Designing a minibinder for an RNA 2',3'-cyclic phosphodiesterase

A phenylalanine lies on a strand of our target, the RNA 2',3'-cyclic phosphodiesterase of Fodinibius, offering a nonpolar ring in a site rich in arginines.

Target: MRLFIALPISESIKTQLAELKQPMDGVHWQSPDQMHLTLKFLGETKESPAQQLTDYLTNIEHPVLSLTINKLGTFPQSKKPRVLWAGIKKNDSLTTLHEKIEQLCTSLGFDPENRSFIPHITLARMKDVSKEDIAPFINQHEQFHISDILVDQFVLYESRLGSDGAIHHQLQNIKLEKH

Starting binder, 66 residues in three helices: MINLEEFFEIVDEFEDEYDVMFDEDEESYVFNKVYRQLKNKDVTREELKEVASKYMKKILKKNKKQ

Predicted complex (target, then binder):
Amino acid sequence: MRLFIALPISESIKTQLAELKQPMDGVHWQSPDQMHLTLKFLGETKESPAQQLTDYLTNIEHPVLSLTINKLGTFPQSKKPRVLWAGIKKNDSLTTLHEKIEQLCTSLGFDPENRSFIPHITLARMKDVSKEDIAPFINQHEQFHISDILVDQFVLYESRLGSDGAIHHQLQNIKLEKH
Amino acid sequence: MINLEEFFEIVDEFEDEYDVMFDEDEESYVFNKVYRQLKNKDVTREELKEVASKYMKKILKKNKKQ
Repeated sequence: MRLFIALPISESIKTQLAELKQPMDGVHWQSPDQMHLTLKFLGETKESPAQQLTDYLTNIEHPVLSLTINKLGTFPQSKKPRVLWAGIKKNDSLTTLHEKIEQLCTSLGFDPENRSFIPHITLARMKDVSKEDIAPFINQHEQFHISDILVDQFVLYESRLGSDGAIHHQLQNIKLEKH
Repeated sequence: MINLEEFFEIVDEFEDEYDVMFDEDEESYVFNKVYRQLKNKDVTREELKEVASKYMKKILKKNKKQ
């Protein structure tokens, strides 16, 4: 089973993000159901490690998050882009939650993430799109901003192949603590 | 050291050659496997390409079985 851990995004926020959609050659927009803030990619996971993970994820305790989307960008930024994203304003509480999840997963034998954590919501995958082709779209939205995004859970998802791309099933929800 | 921009260029070249588009999960898998294999070496682009291609081919093989 293909697994990942993410913050779910409310339907209201997904609607605002979906309004950015604009037909452009080589840009493959995510559906609202595919939008989330990934905390950890786990990849293809066997049943026993998956069950072990579900047993231990409930032990993570963390306060409710308040997030801000404050820009659009691409990965990579300096070369031919592959991912168009909505970026999350620096948030130390989010970074700490990511570190707790990373540490738990690596203690259970999952591969560590060796890239810097850059929190984002993927809007589109890009194929054969130059940096110069996407720059006007990004500049058009340089004031894009959504504040006070409350997140009260993180979710273990299974990703399955569907007719129109990946379909994400919630395997387990872990509530964050109100304070 | 692994040059992240060279890594992405190699992925782009592979996707063009094999007519595929990897998602972020698949890209993460490839990067982290490559990093684990090469982390303590001075790495040429050719070495990076060879190792990255190995793992990208493994993804293609799994996807054909499904």

Every structure and binding change here is a computational prediction, not an observation. Each mutant is built on the template, our best design so far, which stays until something surpasses it. Replacements are always in the binder, and the residues they touch are the target's.

F8 rests on target P76 and R82, F22 makes a backbone hydrogen bond with R125, and D25 meets R2 and F41. We need a binder at least as good as the template: does F8L+F22Q+D25V clear that bar?

Prediction: No, it falls far short. No reliable pose emerges, so contacts cannot tell us which replacement is responsible.

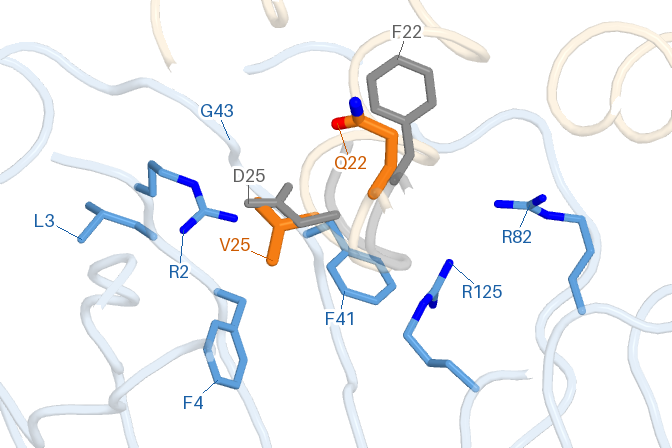
D25V and F22Q near target R2, F41 and R125, with old side chains gray, new ones orange and target residues blue. The close-ups each come from a single predicted structure, whose polar contacts are dashed; the text goes by what most predictions agree on, which may be fewer bonds.

M21 lies against target H28, R125 and K127, N32 hydrogen-bonds to E113 and N114, and V51 has no steady partner. Would you expect M21F+N32D+V51I to bind more strongly or more weakly?

Prediction: Much more weakly. F21 keeps the old partners, but D32 only grazes target G43 and the pose shifts. The lost amide probably helps anchor helix 2.

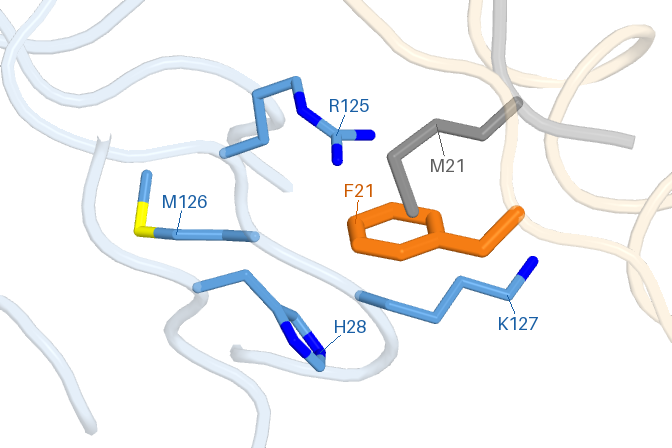
M21F beside target H28, R125, M126 and K127.

D12 forms a salt bridge with target R82, and F31 leans on N114 and R115. If we introduce D12Y+F31N, does predicted binding go down?

Prediction: Yes, it drops. Y12 lies on target P76 and R82, and N31 hydrogen-bonds to N114, apparently too little to repay a lost charge pair and the ring at 31.

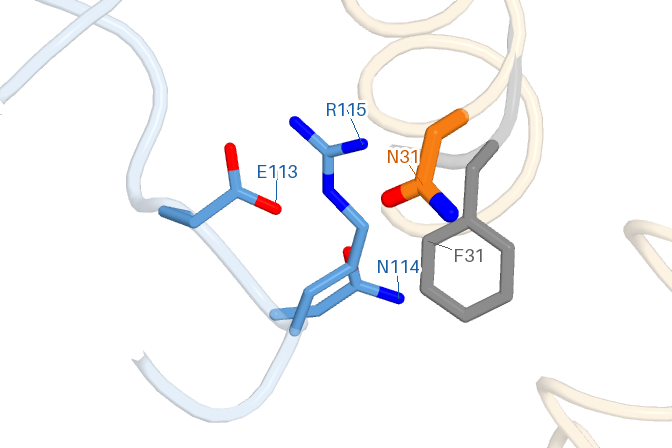
F31N beside target N114 and R115.

D25 pairs with target R2, while N32 bonds to E113 and N114. Does D25K+N32Y at least equal the template?

Prediction: No, it is far worse, with no trustworthy pose. Lysine may repel target R2, and tyrosine may not fit where the amide does.

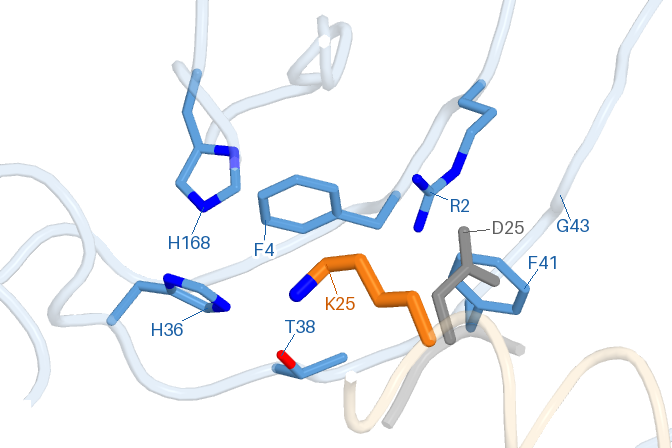
D25K near target R2, F4 and F41.

E15 and D25 form salt bridges with target R82 and R2, respectively. Should E15S+D25E give a stronger or weaker modelled binder?

Prediction: Weaker. E25 keeps its bridge, but S15 hardly reaches the target, and binder E27 loses R115. Those missing charge pairs are plausible causes.

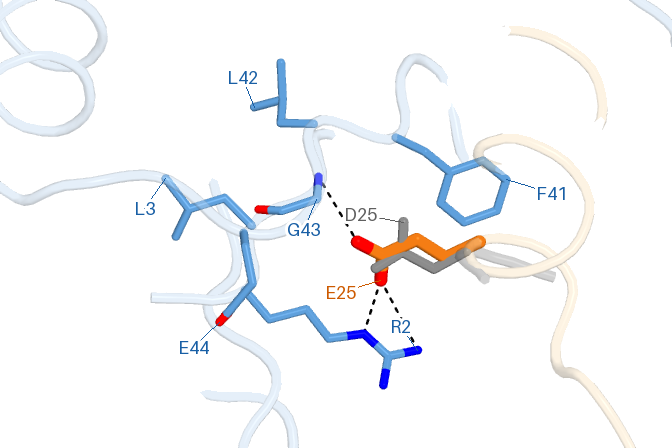
D25E beside target R2, F41 and G43.

In the binder's loop, V20 and F22 make backbone hydrogen bonds with target K127 and R125. Does V20E+F22D lower computed binding?

Prediction: Yes, sharply, and the pose is uncertain. Acids might seem suited to these basic neighbours, but perhaps they disturb the loop's shape.

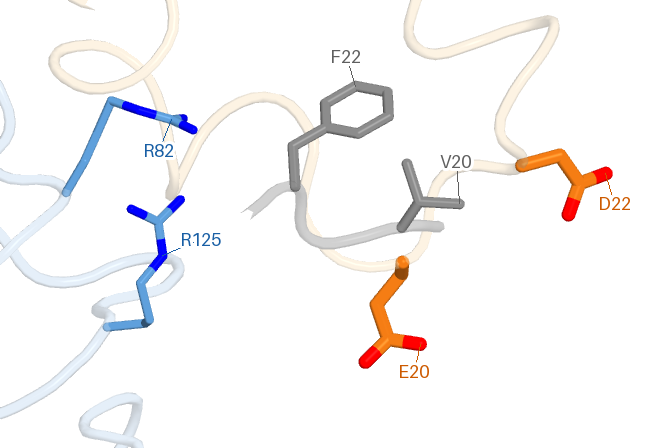
V20E and F22D laid onto the template's pose, near target R82 and R125.

V11 in helix 1 just brushes target R82, as K62 in helix 3 does E44. Does V11L+K62W measure up to the template?

Prediction: Yes, and surpasses it, becoming the new template. L11 settles against target R82 and W62 against E44. Larger nonpolar side chains likely bury more surface, though we cannot divide the credit.

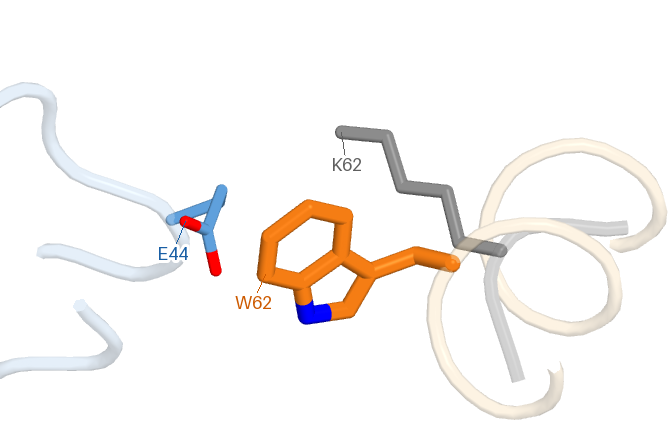
K62W beside target E44.

F8 covers target P76 and R82, and L11 also meets R82. Would you expect F8I+L11D to be stronger or weaker?

Prediction: Far weaker, without a dependable pose. Removing a ring and adding a charge may spoil the nonpolar face of helix 1.

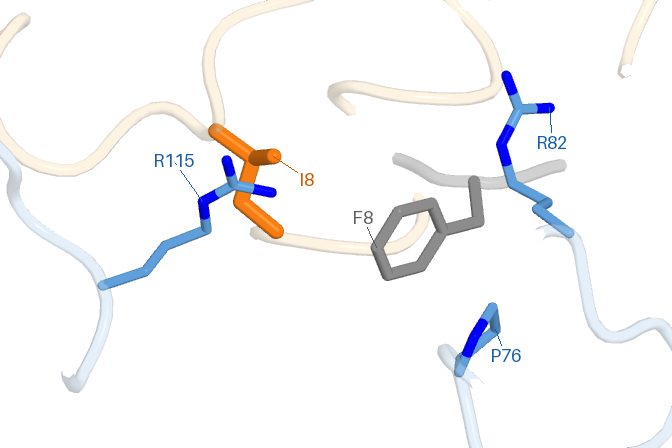
F8I laid onto the template's pose, near target P76, R82 and R115.

Along helix 2, D25 pairs with target R2 and touches F41, Y29 has no steady partner, and F31 meets N114 and R115. If we introduce D25M+Y29M+F31Y, does predicted binding fall?

Prediction: No, it goes up, and all three replacements join the template. M25 spreads over target R2, F4, F41 and G43, M29 reaches G43, and Y31 keeps the old partners. Nonpolar packing seems to outweigh the surrendered salt bridge, although no replacement is tested alone.

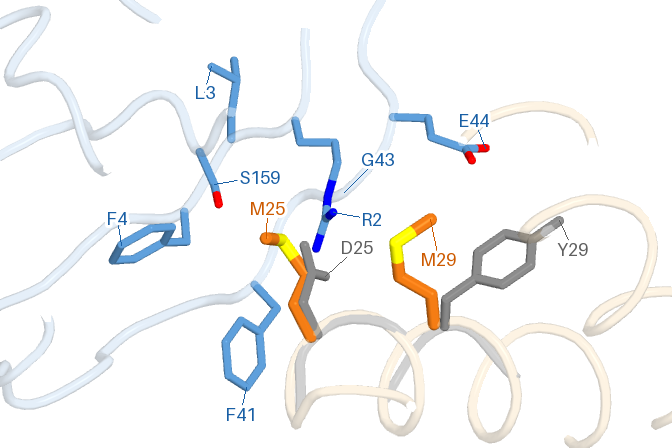
D25M and Y29M near target R2, F4, F41 and G43.

Q37 makes no lasting contact, and N63 only skims target R2. Does Q37K+N63Y clear our bar?

Prediction: Yes, it roughly matches the template, which stays. Y63 finds target L161 while binder M21 loses its packing on K127, perhaps an even trade.

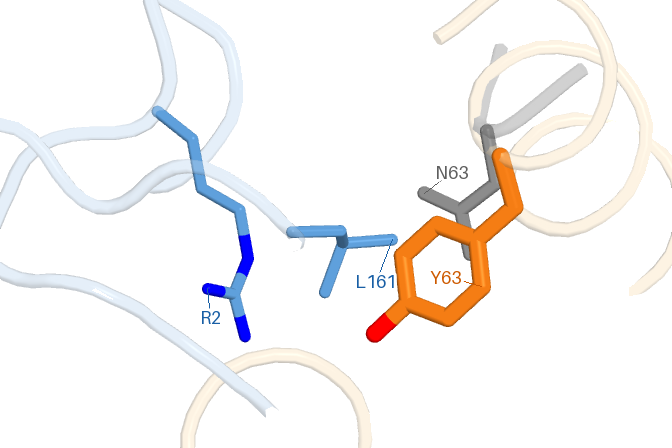
N63Y near target R2 and L161.

F22 has its backbone bond with target R125, while D23 touches R125 and pairs with R2. Is F22Q+D23Q a stronger or weaker modelled binder?

Prediction: Much weaker. The backbone bond survives, but Q23 turns to target L161, and binder M21 leaves H28. Losing the charge, the ring or both may unsettle the loop.

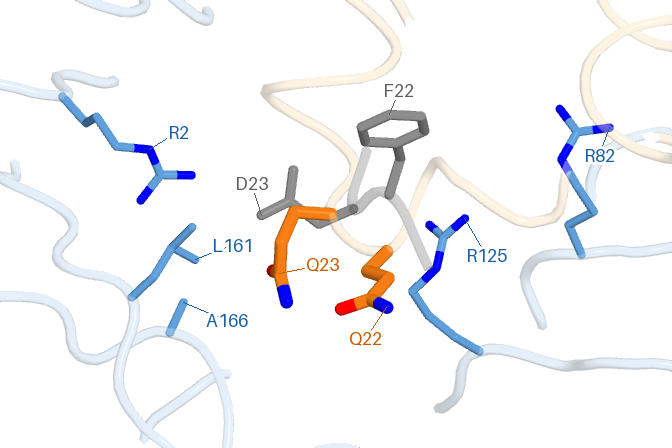
F22Q and D23Q near target R2, R125 and L161.

E27 bridges target R82 and R115, S28 touches F41 and bonds to E113, and N63 grazes R2. Does E27D+S28V+N63Y reduce computed binding?

Prediction: No, it holds about steady. D27 pairs with target R82 and R125, V28 meets F41 and R115, and Y63 reaches L161. These gains may offset contacts that binder M21 loses.

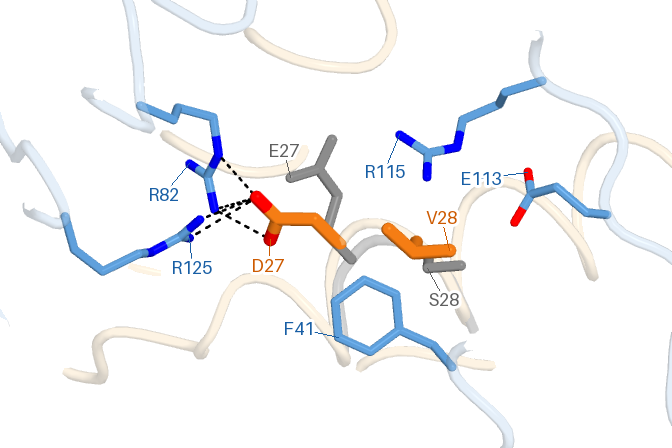
E27D and S28V among target F41, R82, R115 and R125.

I2 has no steady partner, E27 again starts between target R82 and R115, and N63 is at the edge of R2. Is I2V+E27D+N63R at least as good as the template?

Prediction: Yes, it is about equal. D27 bridges target R82 and R125, and R63 lies on L161. The shorter acid seems adequate among these arginines.

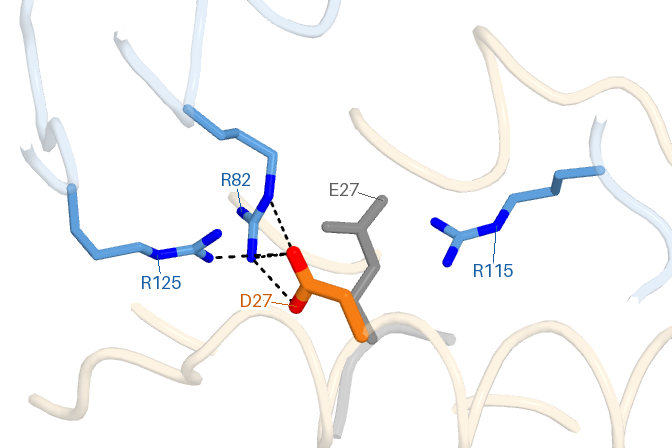
E27D among target R82, R115 and R125.

D12, D16 and R36 form salt bridges with target R82, K127 and D111, respectively. Would you expect D12K+D16P+R36A to strengthen or weaken binding?

Prediction: Weaken it greatly. All three bridges vanish, and K12 lies against target K80, a like charge. Proline may also distort helix 1.

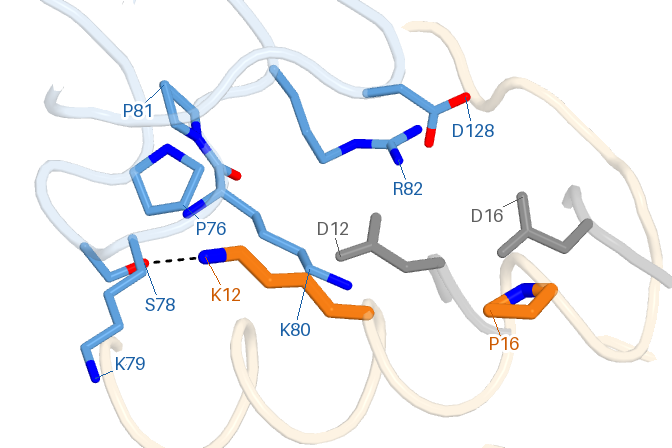
D12K and D16P near target K80, R82 and D128.

F8 sits on target P76 and R82, and E27 pairs with R82 and R115. With F8Y+E27D, does predicted binding go down?

Prediction: No, it stays comparable. Y8 keeps the packing and hydrogen-bonds to target R115, while D27 retains only R82. Preserving ring and charge appears sufficient.

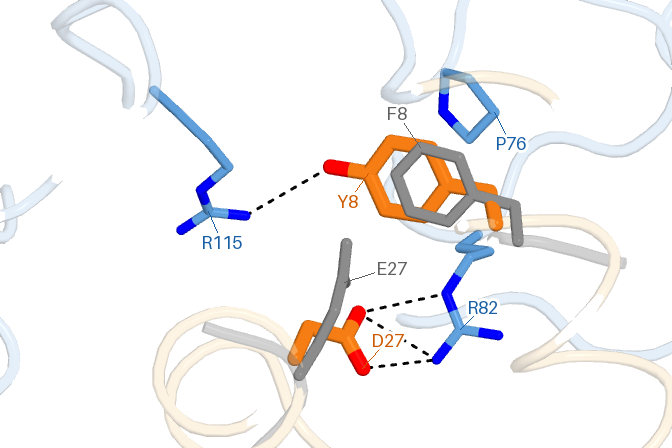
F8Y and E27D near target P76, R82 and R115.

E24 hydrogen-bonds to target H120 and T122, M29 touches G43, and W62 covers R2 and E44. Does E24L+M29K+W62Y reach the template's standard?

Prediction: No, it misses by a wide margin. Y62 still meets target E44, but K29 has no steady contact. L24 lies on F41, T122 and R125, yet cannot supply the glutamate's hydrogen bonds, probably a costly loss.

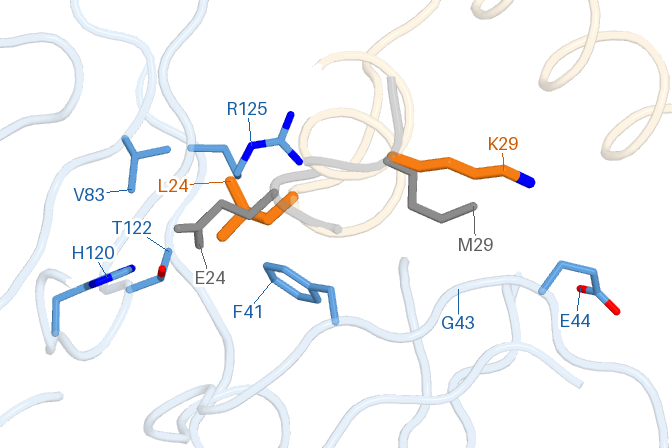
E24L and M29K near target F41, G43, H120 and T122.

D16 pairs with target K127, and Y35 rests on N114. Would you call D16P+Y35R a stronger or weaker modelled binder?

Prediction: Weaker. R35 still meets target N114, but P16 loses contact, so the missing bridge or a strained helix is the likelier cause.

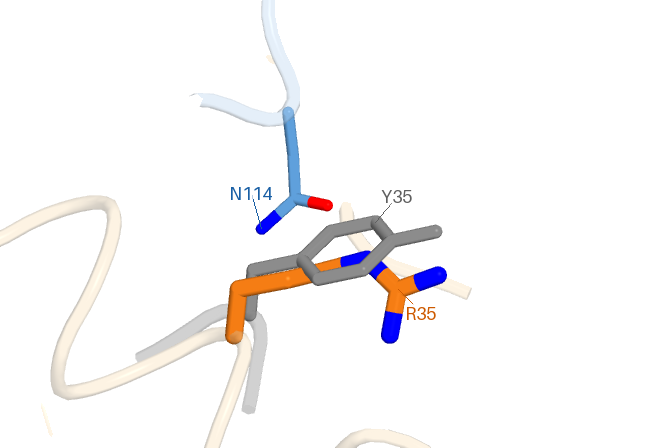
Y35R beside target N114.

L11 leans on target R82, F22 has a backbone bond with R125, and D23 pairs with R2. If we introduce L11S+F22L+D23G, does computed binding decline?

Prediction: Yes, it drops. L22 keeps the backbone bond, but S11 and G23 scarcely reach the target, and binder M21 loses R125 and M126. The smaller residues probably leave helix and loop less supported.

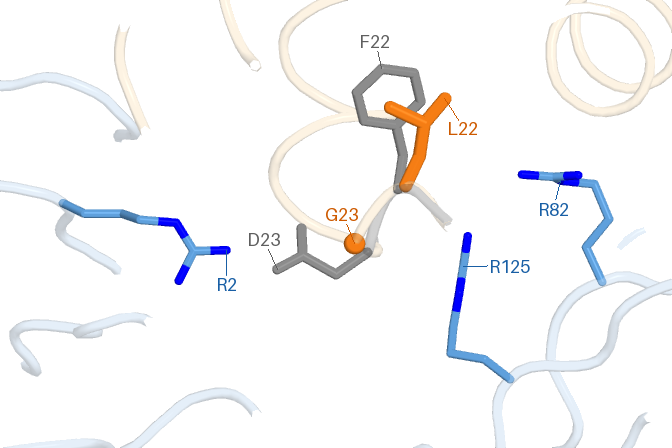
F22L and D23G near target R2, R82 and R125.

Our best design is therefore V11L+D25M+Y29M+F31Y+K62W, predicted to bind far better than the start, with a confidently modelled interface.

Final binder: MINLEEFFEILDEFEDEYDVMFDEMEESMVYNKVYRQLKNKDVTREELKEVASKYMKKILKWNKKQ

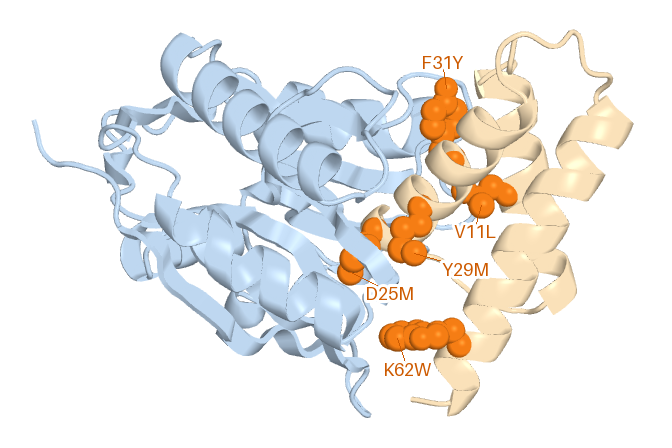
The final complex, with the target pale blue, the binder pale orange and side chains that differ from the start as orange spheres.

What does this target want? In helix 1, the predictions favor an aromatic ring at 8 and leucine at 11 against target R82, with acids at 12, 15 and 16 for R82 and K127. They favor keeping the binder's loop, V20 through D23, along target R125.

In helix 2, they favor glutamate at 24 for target H120 and T122, either acid at 27 for the arginines, an aromatic ring at 31, and asparagine at 32 for E113 and N114. Methionines at 25 and 29 suit the patch around target F41 and G43, and tryptophan at 62 covers R2 and E44. Reaching target L161 from position 63 brings no clear predicted gain.

The predictions disfavor lysine at 12 or 25, proline at 16, small polar residues at 11, and acids at 20 and 22. Since every mutant combines replacements, each of these preferences remains an inference.